Interviewer: What is the target?

Designer: Ribosome-binding factor A from the Parcubacteria group of bacteria. The site runs from a helix, through a loop, onto neighbouring strands.

Interviewer: The target's sequence is: MPSELRREKIENLLREELAKILDRDIEFPGRTIVTVTRVKSSVDGHYANAYVSILGADPAGALAALKKTIYHIQKSVNKKIRIRPVPRIAFKIDAEEFNRERVEKRIAVLKRKGEL

The starting antibody Fv, numbered sequentially along each chain, is: VH: DVQLQESGPSLVKPSQTLSLTCSVTGDSVTSRSWSWIRKFPGNRLEYMGYVEIDGKTYYNPSLKSRISITRDTSKNQYYLDLNSVTTEDTATYYCANFKGIYWGQGTLVTVSA VL: DIVLTQSPATLSVTPGNSVSLSCRASQSVNLLLHWYQQKSHESPRLLIKAASNRMSGIPSRFSGSGSGTDFTLSINSVETEDFGMYFCQQVYRNPSTFGGGTKLEIK

Co-folded model of the target and the binder:
């Protein structure tokens, strides 16, 4: 299997497992919803960025919750993932998802003002 | 593995207080935010309220003066108290975590004279 | 309160066919809308969070779409285990509210 294709399969596996872990194990403050949108692993497989979309009242609180529970999250990934090395997970805000949301909000504002 | 189980009376008389217990296993009752939701005859769902990890509560304004949600850490339970019930409070009552991932099996409570 | 109107109230379908269920909100709820399934004598099961994010363990034949006031739950190639009630829930404003439900039944 080409190394690029293998990396994509690992990234999809991590995304699915992280989504399960966040849904089942992590409590986010208020009415805040966190979704893992994509995962990018390093070429050597030692690191992976898990990108998240944060919707709701307290995005800073949701990031703090992820940081507070990263040890638990990493431990759960280590138990489930059989590939070695197991990547060290870091959470990042999905900039592309953030930009799309901003555009949708601007369109909604313009529609309310009658400018669209 | 988190599991929730409702318990309490199946029959309550009008004007009395409906008191239900949700027993939590697989996690601490103070580790999550917890909700009460009910389903009326005819399949209408109503969100009654929740208690947060820090103990703060939210109650649906339609129930505000009648509802109380509390926790007992030593028993690992949380509770619903609904005062001054009428036949319109007849429903299946569910406990659930705030995120809606874990639910009890539900308990039918009938309010009748 | 934000009113969620689900349509149709009842949807009769032959297994193998695809269906779409509608949820309309009385005001924008952005993306903060969930979909649940509830079969007879069972507790609700969260299918889709935040309009389009399928929960883990939910079959890929379920998908959600929409934003603002109009939302759709799609089921491709309905299976016999899919029959039951479907509810939408907005989590944008307290009190959180549910739609009146759509009953999916065998034709």
């Amino acid at each position: 299997m080409p190394s690029e294709l293998r990396r994509e399969k690992i990234e999809n596996l991590l995304r699915e497992e992280l989504a399960k872990i966040l849904d089942r194990d992590i409590e986010f403050p208020g009415r805040t919803i966190v979704t893992v949108t994509r995962v990018k692993s390093s070429v050597d497989g030692h690191y992976a960025n898990a990108y998240v979309s944060i919707l709701g009242a307290d995005p800073a609180g949701a990031l703090a919750a992820l940081k507070k529970t990263i040890y638990h999250i990493q431990k759960s990934v280590n138990k489930k993932i059989r590939i070695r090395p197991v990547p060290r997970i870091a959470f990042k805000i999905d900039a592309e998802e953030f930009n799309r949301e901003r555009v949708e909000k601007r369109i909604a504002v313009l529609k309310r003002k009658g400018e669209l | 593995d988190v599991q929730l189980q409702e318990s309490g009376p199946s029959l309550v008389k009008p004007s009395q207080t409906l008191s239900l217990t949700c027993s939590v296993t697989g996690d601490s009752v103070t580790s999550r935010s917890w909700s009460w939701i009910r389903k009326f005859p005819g399949n209408r769902l109503e969100y009654m309220g929740y208690v947060e990890i820090d103990g703060k509560t939210y109650y649906n304004p339609s129930l505000k003066s009648r509802i109380s949600i509390t926790r007992d850490t030593s028993k690992n339970q949380y509770y619903l108290d609904l005062n001054s019930v009428t036949t319109e409070d007849t429903a299946t009552y569910y406990c659930a975590n705030f995120k809606g991932i874990y639910w009890g099996q539900g308990t039918l409570v009938t309010v009748s004279a | 309160d934000i009113v969620l109107t689900q349509s149709p109230a009842t949807l009769s379908v032959t297994p193998g066919n695809s269906v779409s269920l509608s949820c309309r909100a009385s005001q924008s709820v952005n993306l903060l809308l969930h979909w649940y399934q509830q079969k007879s004598h069972e507790s609700p099961r969260l299918l889709i969070k935040a309009a389009s994010n399928r929960m883990s363990g939910i079959p890929s034949r379920f998908s959600g779409s929409g934003s603002g006031t109009d939302f759709t739950l799609s089921i491709n190639s309905v299976e016999t285990e899919d029959f039951g009630m479907y509810f939408c829930q907005q989590v944008y404003r307290n009190p959180s509210t549910f739609g009146g439900g759509t009953k999916l039944e065998i034709k």

What kind of evidence is there?

Designer: All structures and binding effects are computed, with no binder made or tested. Each round compares a swap with the baseline, the best design so far.

Interviewer: Is heavy serine 33 to glycine an improvement?

Designer: No, it's a predicted step backward. This CDR-H1 serine hydrogen-bonds to the target's Glu27 through its backbone, and the variant has no reliable pose. Glycine keeps that backbone, so its flexibility may be the trouble.

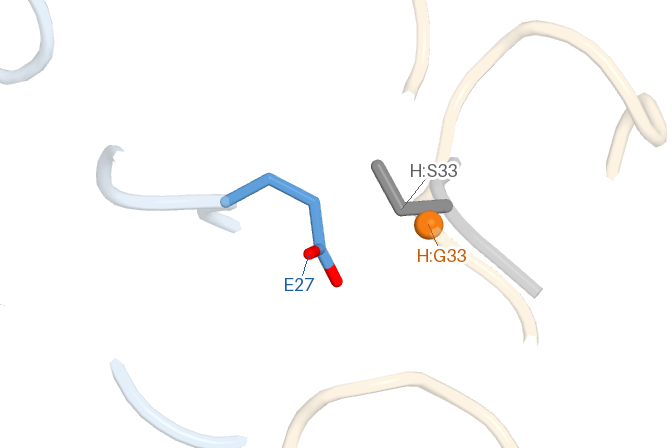
Heavy serine 33 to glycine beside the target's Glu27, with the old side chain gray, the new orange and target residues blue. The close-ups each come from a single predicted structure, whose polar contacts are dashed; the text follows the consensus of the predictions, so the two can differ.

Interviewer: Gain, loss or no change from light arginine 93 to lysine?

Designer: Essentially no predicted change. Either side chain at this CDR-L3 position keeps a positive charge and only grazes the target's Arg31. Arginine stays.

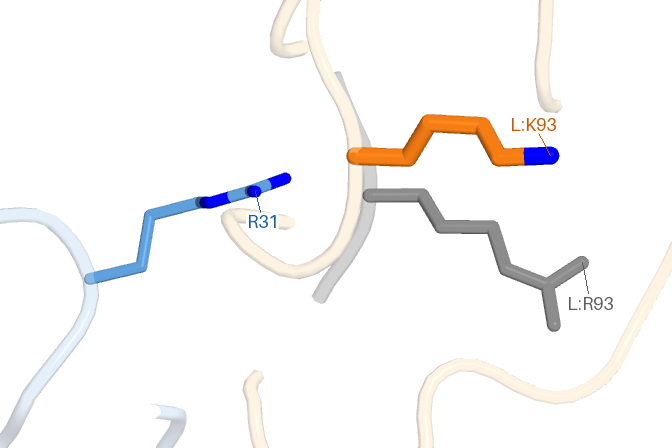
Light arginine 93 to lysine near the target's Arg31.

Interviewer: Does heavy arginine 32 to asparagine make the binder less effective?

Designer: Yes, far less, by prediction. From CDR-H1, the arginine hydrogen-bonds to the backbone of the target's Arg24 and rests against Glu27. With asparagine the pose is uncertain, perhaps because it lacks the reach and the charge that suit this acidic neighbourhood.

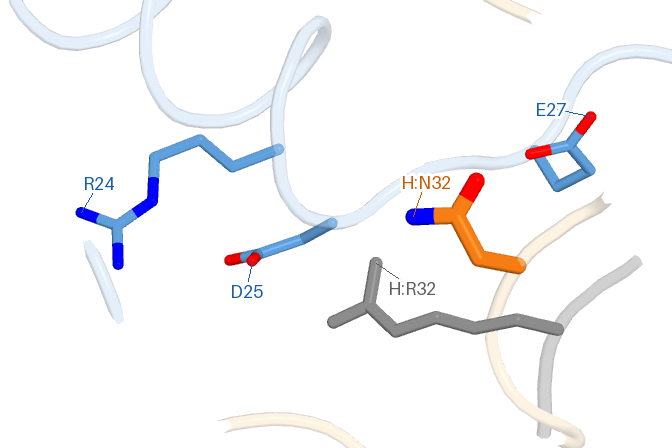
Heavy arginine 32 to asparagine, with the target's Arg24, Asp25 and Glu27.

Interviewer: What happens with heavy isoleucine 101 to valine?

Designer: Predicted binding deteriorates sharply. The isoleucine, in CDR-H3, lies against the target's Asp23, while the valine variant yields no dependable pose. Valine is just one carbon smaller, which suggests an exacting fit.

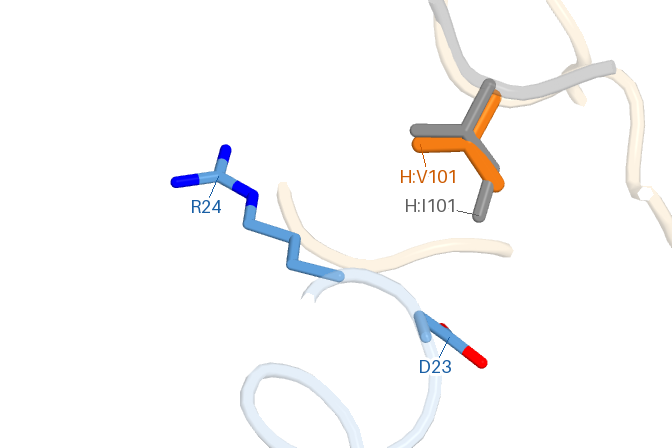
Heavy isoleucine 101 to valine, with the target's Asp23 and Arg24.

Interviewer: Does light asparagine 53 to glutamine enhance affinity?

Designer: No, modelled affinity is comparable. In CDR-L2, the longer amide still leans on the target's Thr35 but loses asparagine's hydrogen bond to it. That bond seems dispensable, though the baseline keeps asparagine.

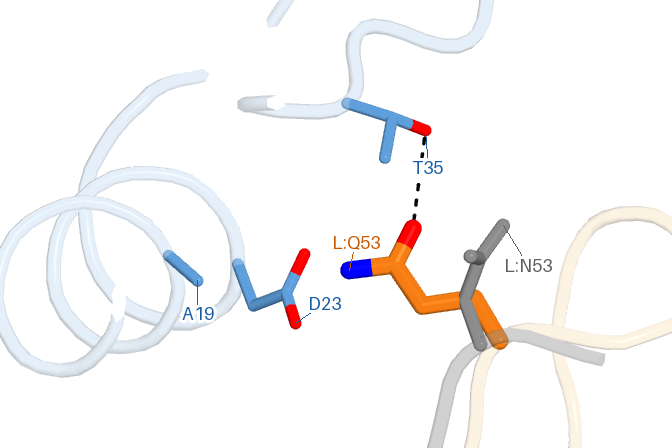
Light asparagine 53 to glutamine, with the target's Ala19, Asp23 and Thr35.

Interviewer: How does heavy asparagine 97 to lysine alter recognition?

Designer: Computed recognition worsens greatly. The asparagine only brushes the target's Glu27, yet with lysine the binder can't be placed reliably. The contacts don't explain this. A long, charged side chain may disturb the base of CDR-H3, even with an acid nearby.

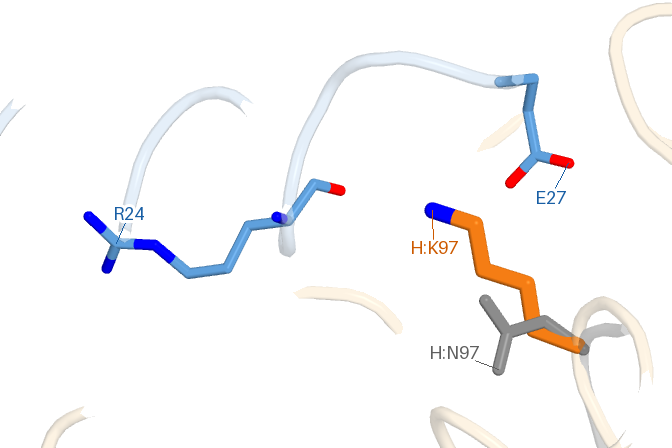
Heavy asparagine 97 to lysine, laid onto the earlier design's pose, with the target's Arg24 and Glu27.

Interviewer: Does heavy lysine 99 to leucine improve on the baseline?

Designer: No, it's a large step backward in the predictions. This CDR-H3 lysine hydrogen-bonds to the target's backbone at Leu22, Asp23 and Ile26, where the helix ends. Such exposed carbonyls suit a positive amine. Leucine's side chain can donate no hydrogen bonds, which probably explains why no convincing pose emerges.

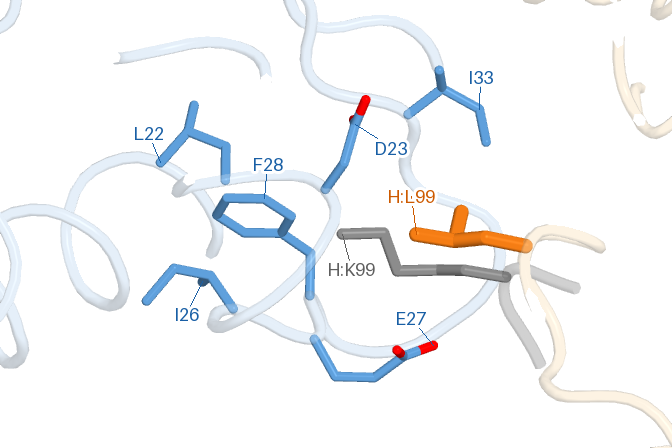
Heavy lysine 99 to leucine, with the target's Leu22, Asp23, Ile26, Glu27, Phe28 and Ile33.

Interviewer: Gain, loss or no change from heavy tyrosine 102 to histidine?

Designer: A large predicted loss. The tyrosine, at the end of CDR-H3, makes only glancing contact with the target's Arg24, and histidine leaves the pose in doubt. So slight a contact hardly accounts for that, although the bigger ring may support the loop.

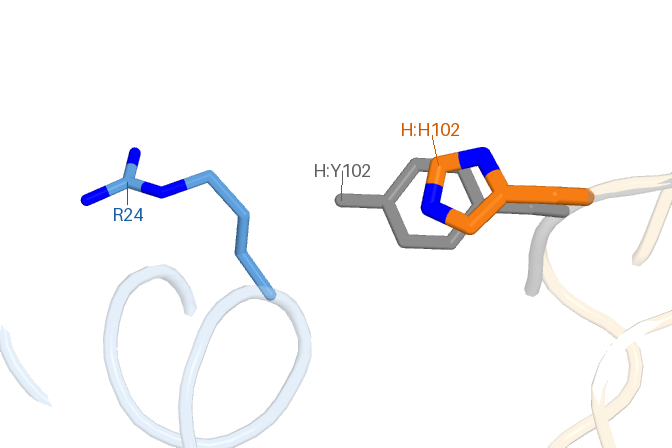
Heavy tyrosine 102 to histidine beside the target's Arg24.

Interviewer: Does light serine 96 to aspartate make the binder less effective?

Designer: No, it's predicted to be far more effective. The CDR-L3 serine has no consistent contact with the target, whereas aspartate forms a salt bridge with its Arg31. That charge pairing likely outweighs the hydrogen bond lost between light Asn53 and the target's Thr35. This variant becomes the baseline.

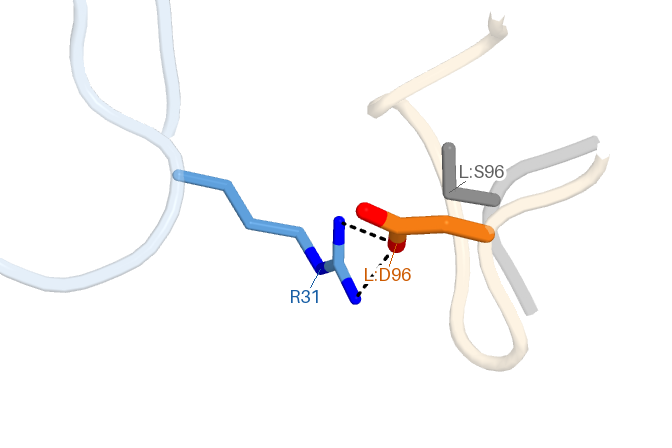
Light serine 96 to aspartate beside the target's Arg31.

Interviewer: What happens with light leucine 32 to phenylalanine?

Designer: Predicted binding improves. In the current baseline, this CDR-L1 leucine touches the target's Ile33. Phenylalanine covers Leu55 as well, and its broad ring plausibly suits that hydrophobic patch. Elsewhere, light Asn53 regains its hydrogen bond to Thr35, and heavy Phe98 shifts from the target's Gly30 to Arg31. The baseline now carries light Phe32 along with light Asp96.

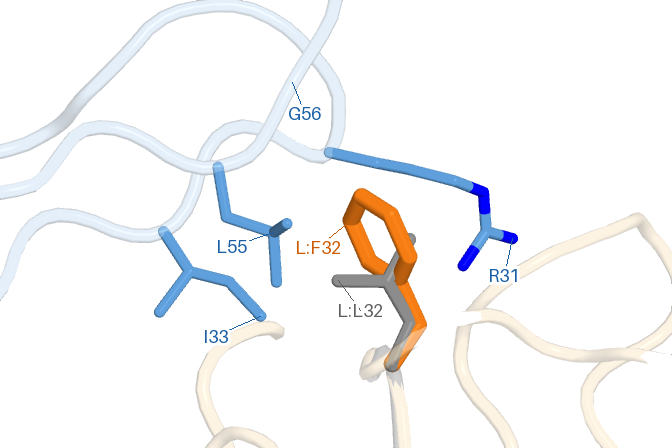
Light leucine 32 to phenylalanine, the old binder laid onto the new pose, with the target's Arg31, Ile33, Leu55 and Gly56.

Interviewer: Does light tyrosine 92 to lysine enhance affinity?

Designer: No, expected affinity is comparable. In the starting design, this CDR-L3 residue's backbone hydrogen-bonds to the target's Arg31, but in the baseline it merely skims that arginine, as does lysine. The side chain appears to matter little, and tyrosine stays.

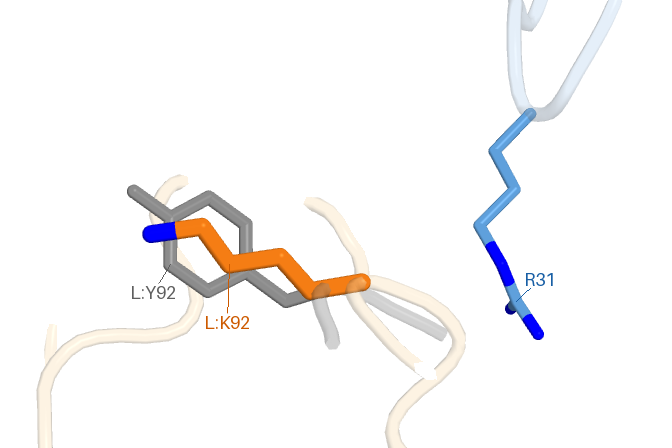
Light tyrosine 92 to lysine near the target's Arg31.

Interviewer: How does heavy phenylalanine 98 to leucine alter recognition?

Designer: Modelled recognition worsens. Both side chains press on the target's Arg31 from CDR-H3, but light Val91 trades its backbone hydrogen bond to that arginine for simple packing. A flat aromatic ring may hold the arginine in position better, so phenylalanine stays.

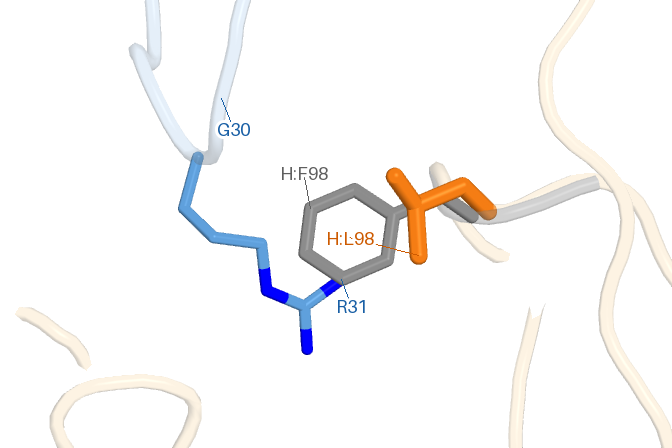
Heavy phenylalanine 98 to leucine, with the target's Gly30 and Arg31.

Interviewer: Is heavy tyrosine 50 to glutamine an improvement?

Designer: No, the predictions show a big step backward. This CDR-H2 tyrosine just reaches the target's Arg31, and glutamine has no lasting contact with the target. That small difference doesn't explain the drop, but the ring may help shape the space around the arginine.

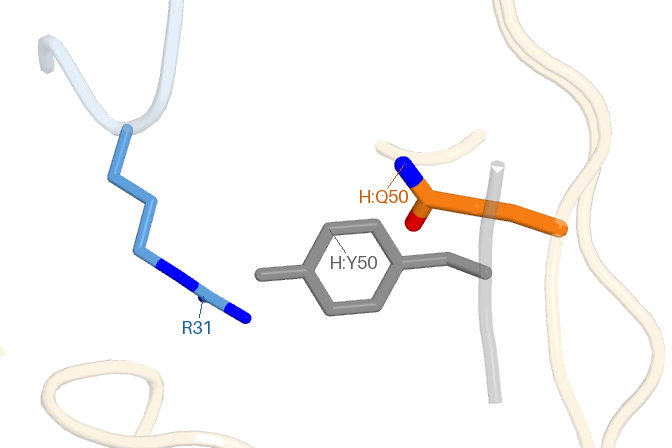
Heavy tyrosine 50 to glutamine near the target's Arg31.

Interviewer: Gain, loss or no change from heavy isoleucine 53 to threonine?

Designer: No real change is predicted. Isoleucine sits against the target's Glu27 from CDR-H2, while the smaller, polar threonine scarcely meets it. Hydrophobic contact with this charged residue apparently adds little here. The baseline is unchanged.

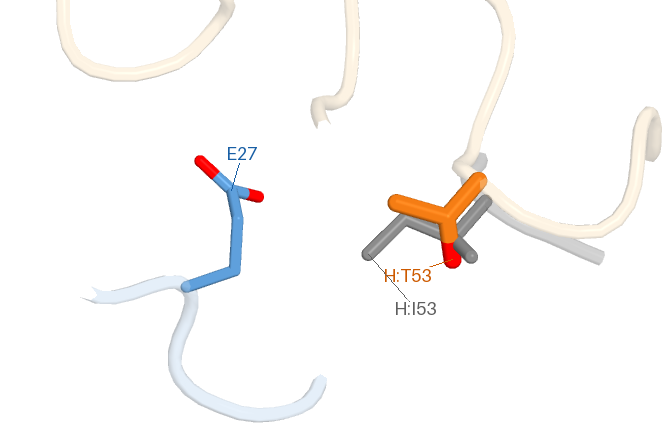
Heavy isoleucine 53 to threonine beside the target's Glu27.

Interviewer: Does light alanine 50 to lysine make the binder less effective?

Designer: Yes, it's expected to be far less effective. The alanine's methyl group, in CDR-L2, nestles against the target's Ile33, and lysine gives no trustworthy pose. There is probably too little room for it.

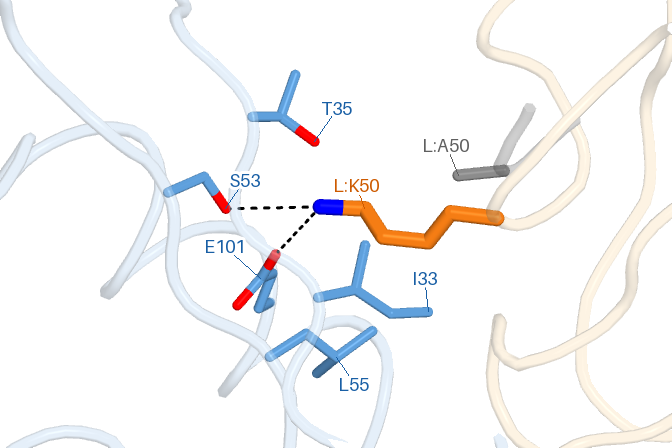
Light alanine 50 to lysine, with the target's Ile33, Thr35, Ser53, Leu55 and Glu101.

Interviewer: What happens with light alanine 50 to valine?

Designer: Predicted binding deteriorates steeply. Valine keeps the contact with the target's Ile33 and adds Leu55, but light Lys49 comes away from Ile33 and light Asn53 loses its hydrogen bond to Thr35. Since charged and hydrophobic replacements both fare badly, size is the likely problem. Alanine stays.

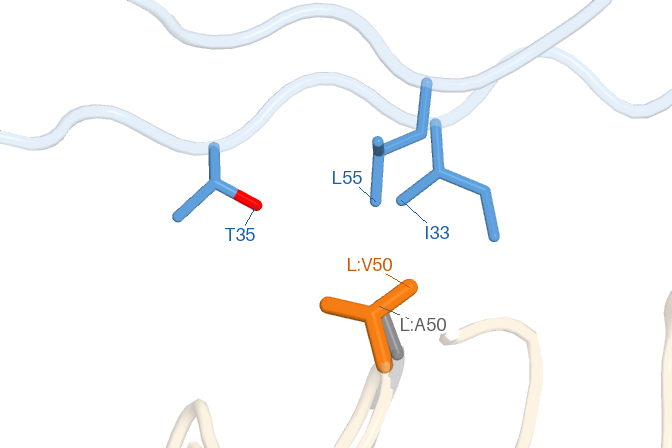
Light alanine 50 to valine, with the target's Ile33, Thr35 and Leu55.

Interviewer: Which design comes out best overall?

Designer: The one combining light serine 96 to aspartate with light leucine 32 to phenylalanine. It is predicted to bind far better than the start, and its modelled interface is confident.

Its sequence is: VH: DVQLQESGPSLVKPSQTLSLTCSVTGDSVTSRSWSWIRKFPGNRLEYMGYVEIDGKTYYNPSLKSRISITRDTSKNQYYLDLNSVTTEDTATYYCANFKGIYWGQGTLVTVSA VL: DIVLTQSPATLSVTPGNSVSLSCRASQSVNLFLHWYQQKSHESPRLLIKAASNRMSGIPSRFSGSGSGTDFTLSINSVETEDFGMYFCQQVYRNPDTFGGGTKLEIK

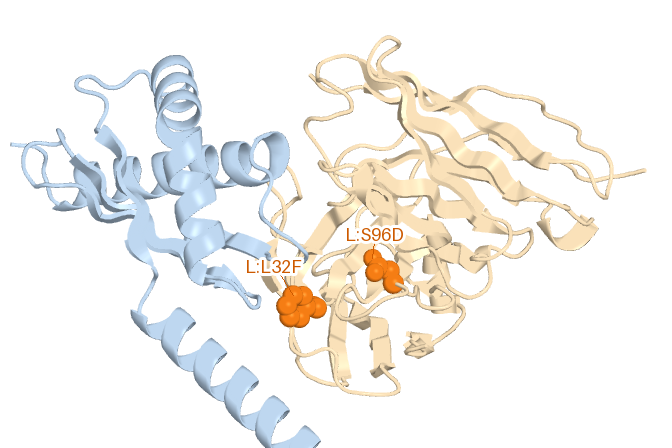
The whole final complex, with the target pale blue, the binder pale orange and the side chains that differ from the start as orange spheres.

Interviewer: So what does this target want from a binder?

Designer: The predictions favor surrounding the target's Arg31, with an acid at light 96 and an aromatic ring at heavy 98. In the final model, light Asn94 and the backbone of light Val91 also hydrogen-bond to it. The target's Ile33 and Leu55 suit a broad hydrophobic ring at light 32, beside a small residue at light 50.

Around the end of the target's helix, they favor long, positive hydrogen-bond donors, heavy Arg32 and Lys99, with heavy Ile101 against Asp23. Light Lys49, in the framework, forms a salt bridge with that aspartate, though no round swaps it.

Light 53, 92 and 93 and heavy 53 tolerate the swaps tried. The predictions argue against bulk at light 50, glycine at heavy 33 and trimming heavy Ile101. They also favor keeping heavy Tyr50, Asn97 and Tyr102, where swaps are costly even though the original residues make little contact in those rounds.